Fitting a Minibinder to a NifU-like Protein

The site on this NifU-like protein poses a problem of mixed chemistry. Nonpolar side chains and cysteines lie among charged and hydroxyl groups, so a binder must cover greasy surface while compensating any polar group that it deprives of water.

The target sequence is: MSGLEDLYQELILDHSKRPHGKGLLGAGDDPHTAESHQRNPICGDDITLRARVSDDGERITEVSWEGSGCSISQASASMLTELVIGHSRAEAAELIDGFREALRSRGAIELDEDVYGDAAALTGVSRYVARVKCAMLGWVALEDALLRA

The starting binder, of 86 residues, is: QKEYFPDGSYMVYNPEDRGFEVSENMSPENFEKAFSKLSKEIKGLPYAIHFKDDKIYVAVAKNGKPKFKTFDSDQRDEMHDWIDEQ

All structures and changes in binding described here are computed rather than measured. Each design is made from the best so far, the incumbent, and compared with it.

The first design changes Glu21 to Trp in the binder's third strand, where the glutamate rests against target Pro41. Under this mutation, the interface is predicted to become weaker. The tryptophan reaches both Pro41 and Ile42 of the target, so the contacts do not explain the loss.

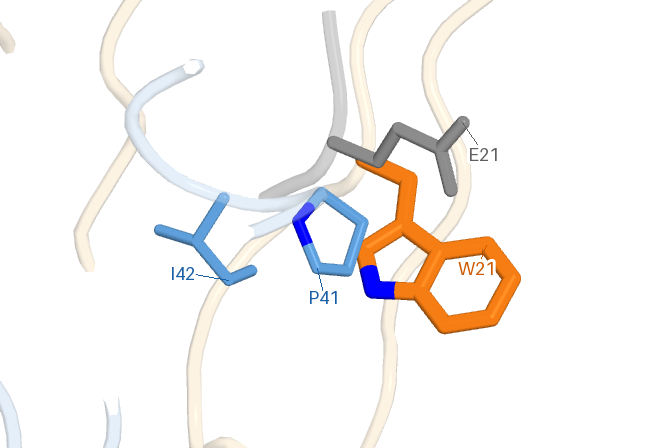
Glu21 to Trp is shown beside target Pro41 and Ile42, with the old side chain gray, the new one orange and the target's residues blue. Dashes in these pictures mark polar contacts in a single prediction; the text counts only contacts that most of the models share.

In the same strand, Phe20 to Met replaces a ring that only grazes target Ile42. Introduced into the binder, it gives a predicted affinity that is conserved. Methionine brushes target Pro41 and Ile42, probably too lightly to matter, and the incumbent stays.

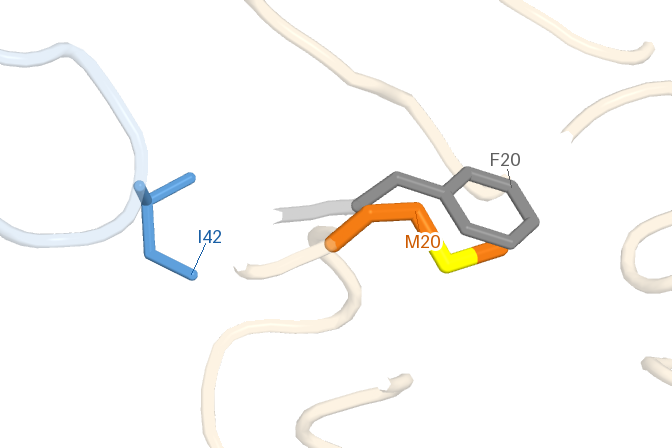
Phe20 to Met is shown with target Ile42.

Glu85 to Arg reverses a charge in the binder's second helix, where the glutamate lies against target Leu4. The mutation is expected to leave the binder about equally potent at binding. Arginine keeps the Leu4 contact, suggesting that the sign of the charge matters little here.

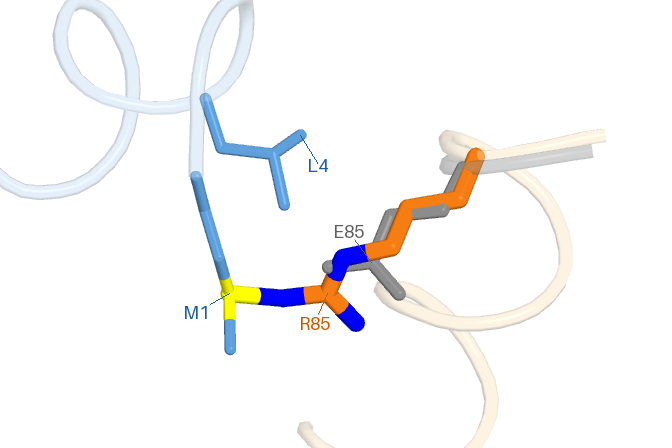
Glu85 to Arg is shown with target Met1 and Leu4.

Ile49 to Leu alters a fourth-strand residue that touches target Cys43. When it is introduced into the incumbent, modelled binding is weakened. Leucine still touches that cysteine, so the cause may lie in shape, since beta-branched isoleucine generally suits a strand better.

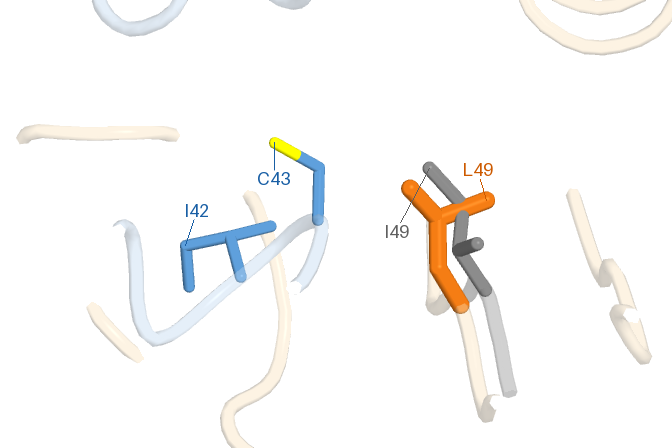
Ile49 to Leu is shown with target Ile42 and Cys43.

The next design pairs Lys43 to Gly, in a binder loop, with Val60 to Ala, in the fifth strand. Neither original residue has a lasting contact with the target. The variant is predicted to bind on par with the incumbent. The replacements make no stable contact either, which probably explains the indifference.

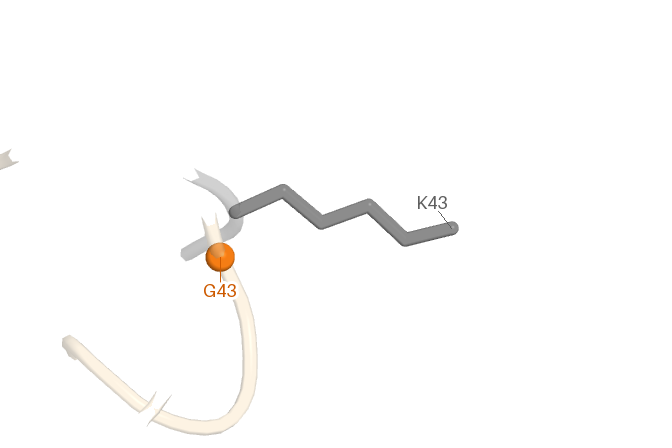
Binder Lys43 to Gly is shown, with no target residue near enough to draw.

Asp84 to Glu and Glu85 to Leu come together in the second helix. Both original residues touch target Leu4, and Asp84 also meets target Tyr128 and forms a salt bridge with target Arg131. Under these mutations, the computed interface becomes neither stronger nor weaker. Glu84 keeps Tyr128 but trades its other partners for a hydrogen bond to the backbone of target Ala130. Leu85 stays on Leu4, and binder Asp77 picks up Arg131. Gains and losses may cancel.

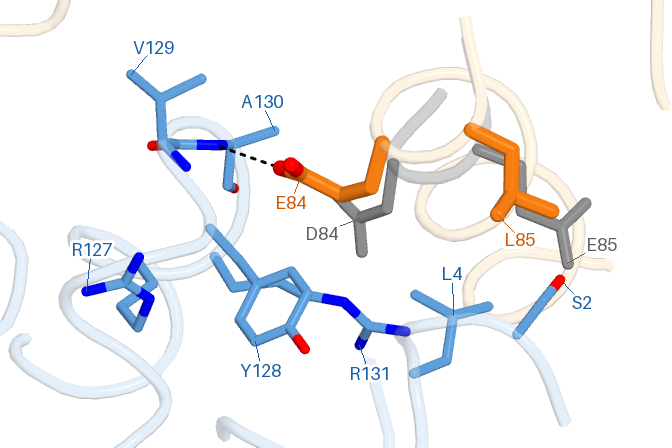
Asp84 to Glu and Glu85 to Leu are shown with target residues including Leu4, Tyr128, Ala130 and Arg131.

Arg18 to Glu is combined with His50 to Ala. Binder Arg18, in the third strand, sits near the like charge of target Arg106, while His50, in the fourth, has no regular partner on the target. Together they give a predicted affinity that is conserved. Glu18 forms a salt bridge with Arg106 and touches target Val129, but the design shows no net benefit.

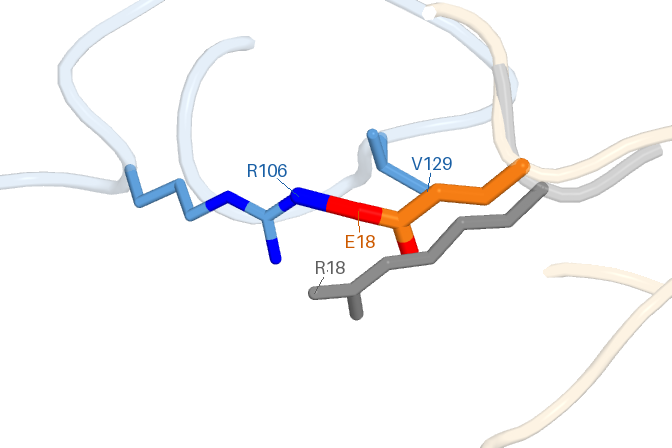
Arg18 to Glu is shown with target Arg106 and Val129.

Glu85 to Leu is now made alone, removing the charge that lies against target Leu4. The mutation is predicted to render the binder more potent at binding. Leucine contacts target Gly3 as well as Leu4, and a nonpolar side chain plausibly suits this patch better than glutamate or arginine. By inference, Asp84 to Glu offsets that benefit in the earlier pair. This design becomes the incumbent.

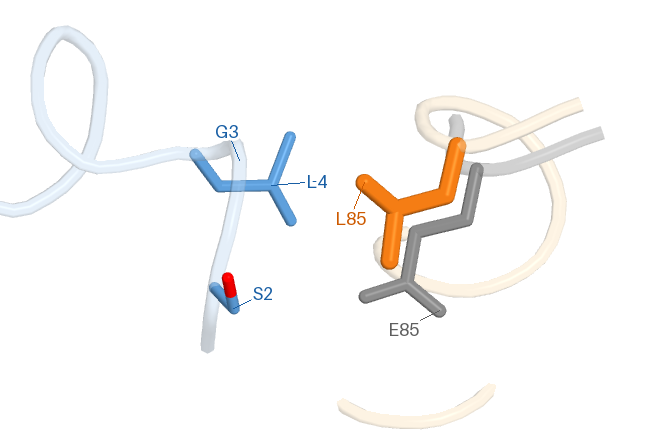
Glu85 to Leu is shown with target Ser2, Gly3 and Leu4.

Asp77 to Glu and His80 to Phe change the same helix. Asp77 touches target Cys70 and hydrogen bonds to the side chain and backbone of target Ser71. His80 lies among target Cys43, Cys70, Arg131 and Cys134. When both mutations are introduced, predicted binding is greatly improved.

Glu77 keeps both bonds to Ser71 and adds a hydrogen bond to target Tyr8 and a salt bridge with Arg131. Phe80 retains the histidine's neighbors and gains target Ala130, which binder Ile83 now touches too. The longer acid probably reaches more polar partners while the nonpolar ring better suits the cysteines, although their shares of the gain cannot be separated. Both are carried forward with Leu85.

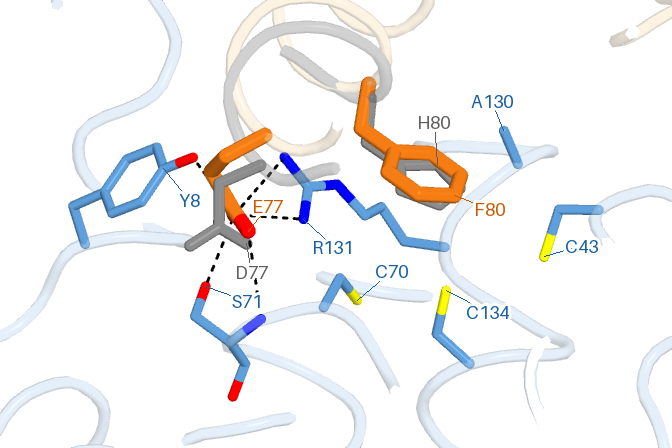
Asp77 to Glu and His80 to Phe are shown with target Tyr8, Cys43, Cys70, Ser71, Ala130, Arg131 and Cys134.

Glu77 to Asn puts a shorter, neutral side chain in place of the acid that links target Tyr8, Ser71 and Arg131. The variant is expected to show much weaker binding than the incumbent. Asparagine holds only the backbone of Ser71, implying that the network needs glutamate's reach, its charge, or both.

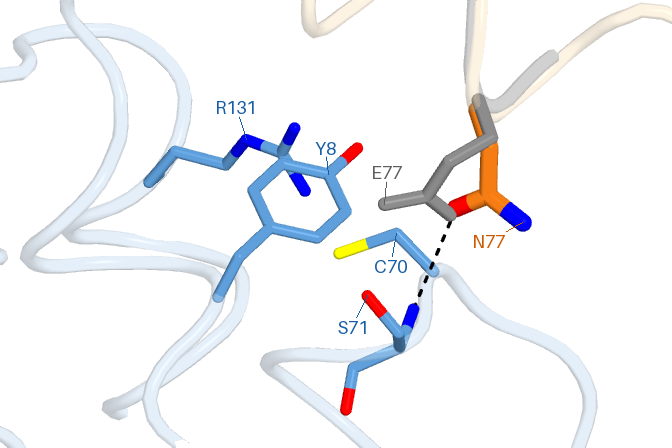
Glu77 to Asn is shown with target Tyr8, Cys70, Ser71 and Arg131.

Gly19 to Trp adds a large ring to the third strand, where glycine scarcely meets target Ile42. Under this mutation, the interface is predicted to become far weaker. Tryptophan settles against Ile42, but binder Glu16, Asp17 and Glu21 lose their packing against target Arg104, Ile42 and Pro41, respectively. Its bulk probably displaces the surrounding segment.

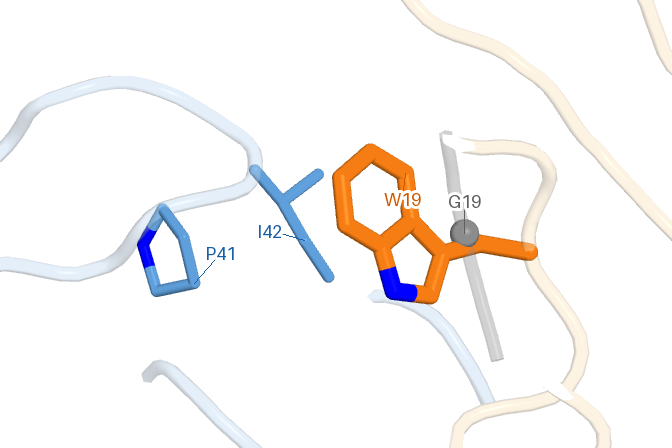
Gly19 to Trp is shown with target Pro41 and Ile42.

Arg18 to Asn is paired with Tyr47 to Phe. In the incumbent, Arg18 lies against target Arg106 and Val129, and fourth-strand Tyr47 covers target Ile42, Val129 and Ala130. The pair gives a computed affinity that is severely compromised. Asn18 keeps Val129 but loses Arg106, while Phe47 retains the tyrosine's contacts. The shorter side chain, the missing hydroxyl or both could be responsible.

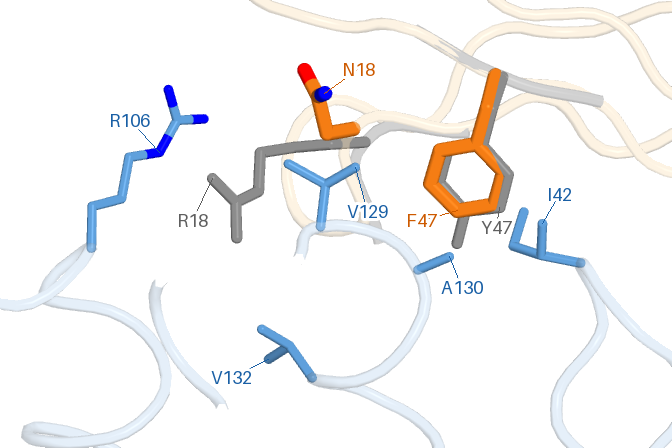
Arg18 to Asn and Tyr47 to Phe are shown with target Ile42, Arg106, Val129, Ala130 and Val132.

Glu77 to Arg accompanies Leu85 to Met. The glutamate engages target Tyr8, Ser71 and Arg131, and the leucine now touches target Met1 and Leu4. These mutations are predicted to render the binder far less potent at binding. Arg77 merely skims Tyr8, and Met85 keeps only Leu4. Loss of the polar network is the likelier cause, given the asparagine result, though methionine may contribute.

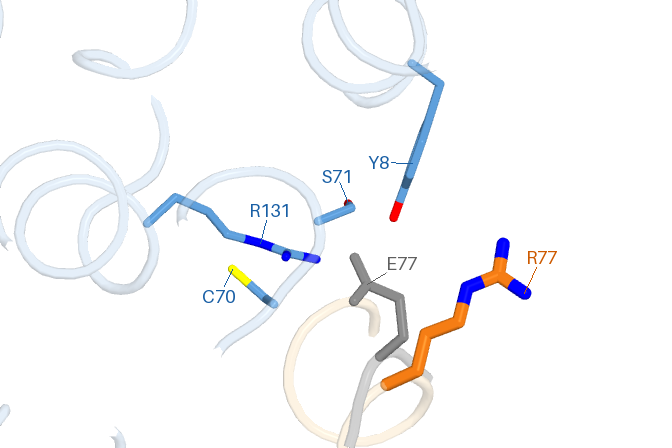
Glu77 to Arg is shown with target Tyr8, Cys70, Ser71 and Arg131.

Arg18 to Glu is next made alone, reversing the charge beside target Arg106 and Val129. When it is introduced into the incumbent, modelled binding is weakened. Glu18 forms a salt bridge with Arg106 and keeps Val129, but binder Glu16 loses its packing against target Arg104. That contact is absent from the starting binder, which may explain why the earlier design containing Glu18 pays no such price.

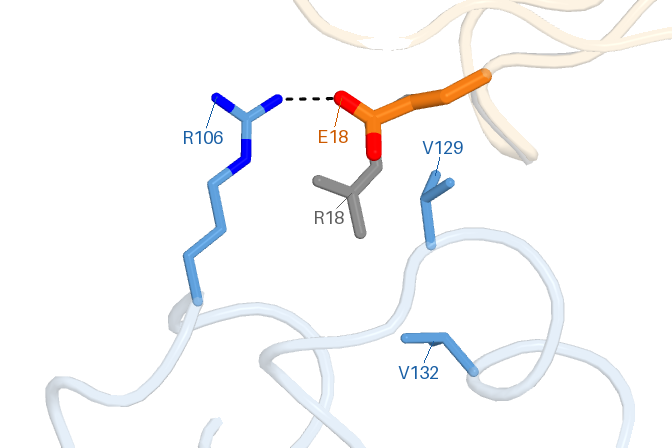
Arg18 to Glu is shown with target Arg106, Val129 and Val132.

The same mutation, Arg18 to Glu, is then joined by Phe51 to Tyr, whose original ring extends from the fourth strand to target Cys43. The variant is expected to show weaker binding than the incumbent. Tyr51 adds a hydrogen bond to that cysteine's backbone, and Glu18 again pairs with target Arg106. The added bond apparently fails to repay the cost of replacing arginine.

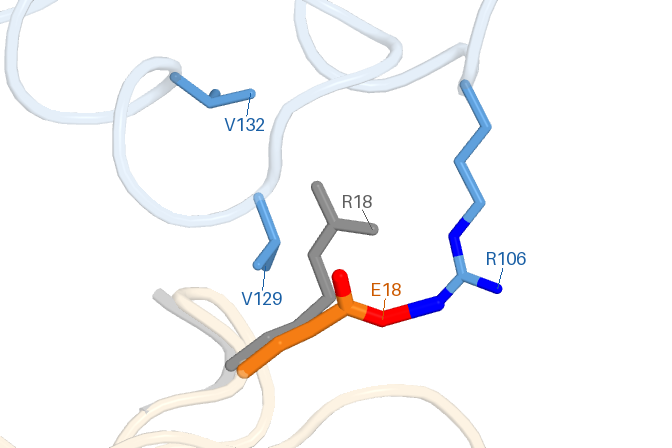
Arg18 to Glu is shown in this paired design with target Arg106, Val129 and Val132.

Phe20 to Tyr and Phe51 to Ala alter one ring that brushes target Ile42 and another that rests on target Cys43. Under these mutations, the predicted interface becomes neither stronger nor weaker. Tyr20 remains marginal, Ala51 loses steady contact, and binder Arg18 gains a hydrogen bond to the backbone of target Arg104. Either Phe51 contributes little or its loss is compensated, and the incumbent stays.

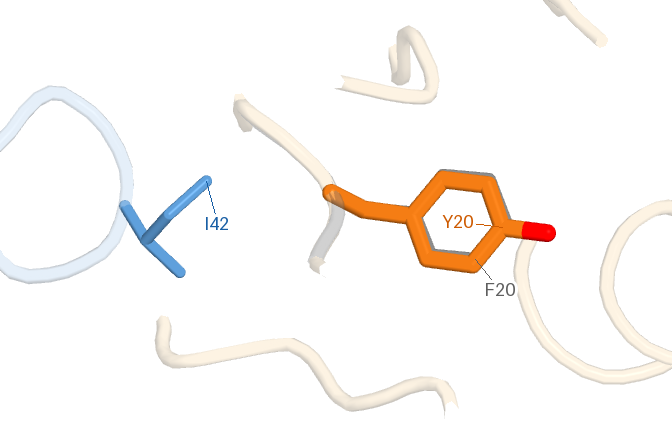
Phe20 to Tyr is shown with target Ile42.

The best design overall carries Asp77 to Glu, His80 to Phe and Glu85 to Leu. It is predicted to bind far better than the starting binder, and its interface is modelled with confidence.

Its sequence is: QKEYFPDGSYMVYNPEDRGFEVSENMSPENFEKAFSKLSKEIKGLPYAIHFKDDKIYVAVAKNGKPKFKTFDSDQREEMFDWIDLQ

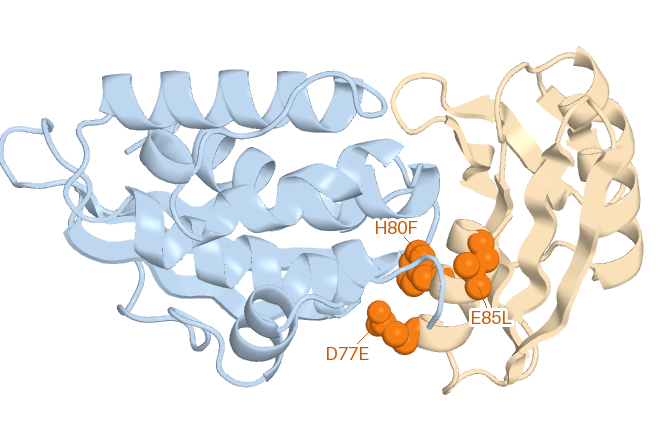
The whole complex is shown with the target pale blue, the binder pale orange and the side chains that differ from the start as orange spheres.

The predictions favor a binder whose second helix combines acids with nonpolar side chains. Glutamate at position 77 links target Tyr8, Ser71 and Arg131, while binder Asp81 and Asp84 engage the same arginine. Phenylalanine at 80, tested only alongside Glu77, lies among the target's cysteines, and leucine at 85 covers target Leu4. Binder Arg76 and Asp17 form salt bridges with target Asp45 and Lys133, respectively, though neither is tested by mutation.

In the binder's strands, the predictions favor keeping Arg18, Gly19, Glu21 and Ile49, with Tyr47 a prudent choice. They disfavor asparagine at 77, probably arginine there too, and tryptophan at 19 or 21. Nor do they reward reversing the charge at 18, where a new salt bridge must be weighed against the neighboring contacts it may disturb.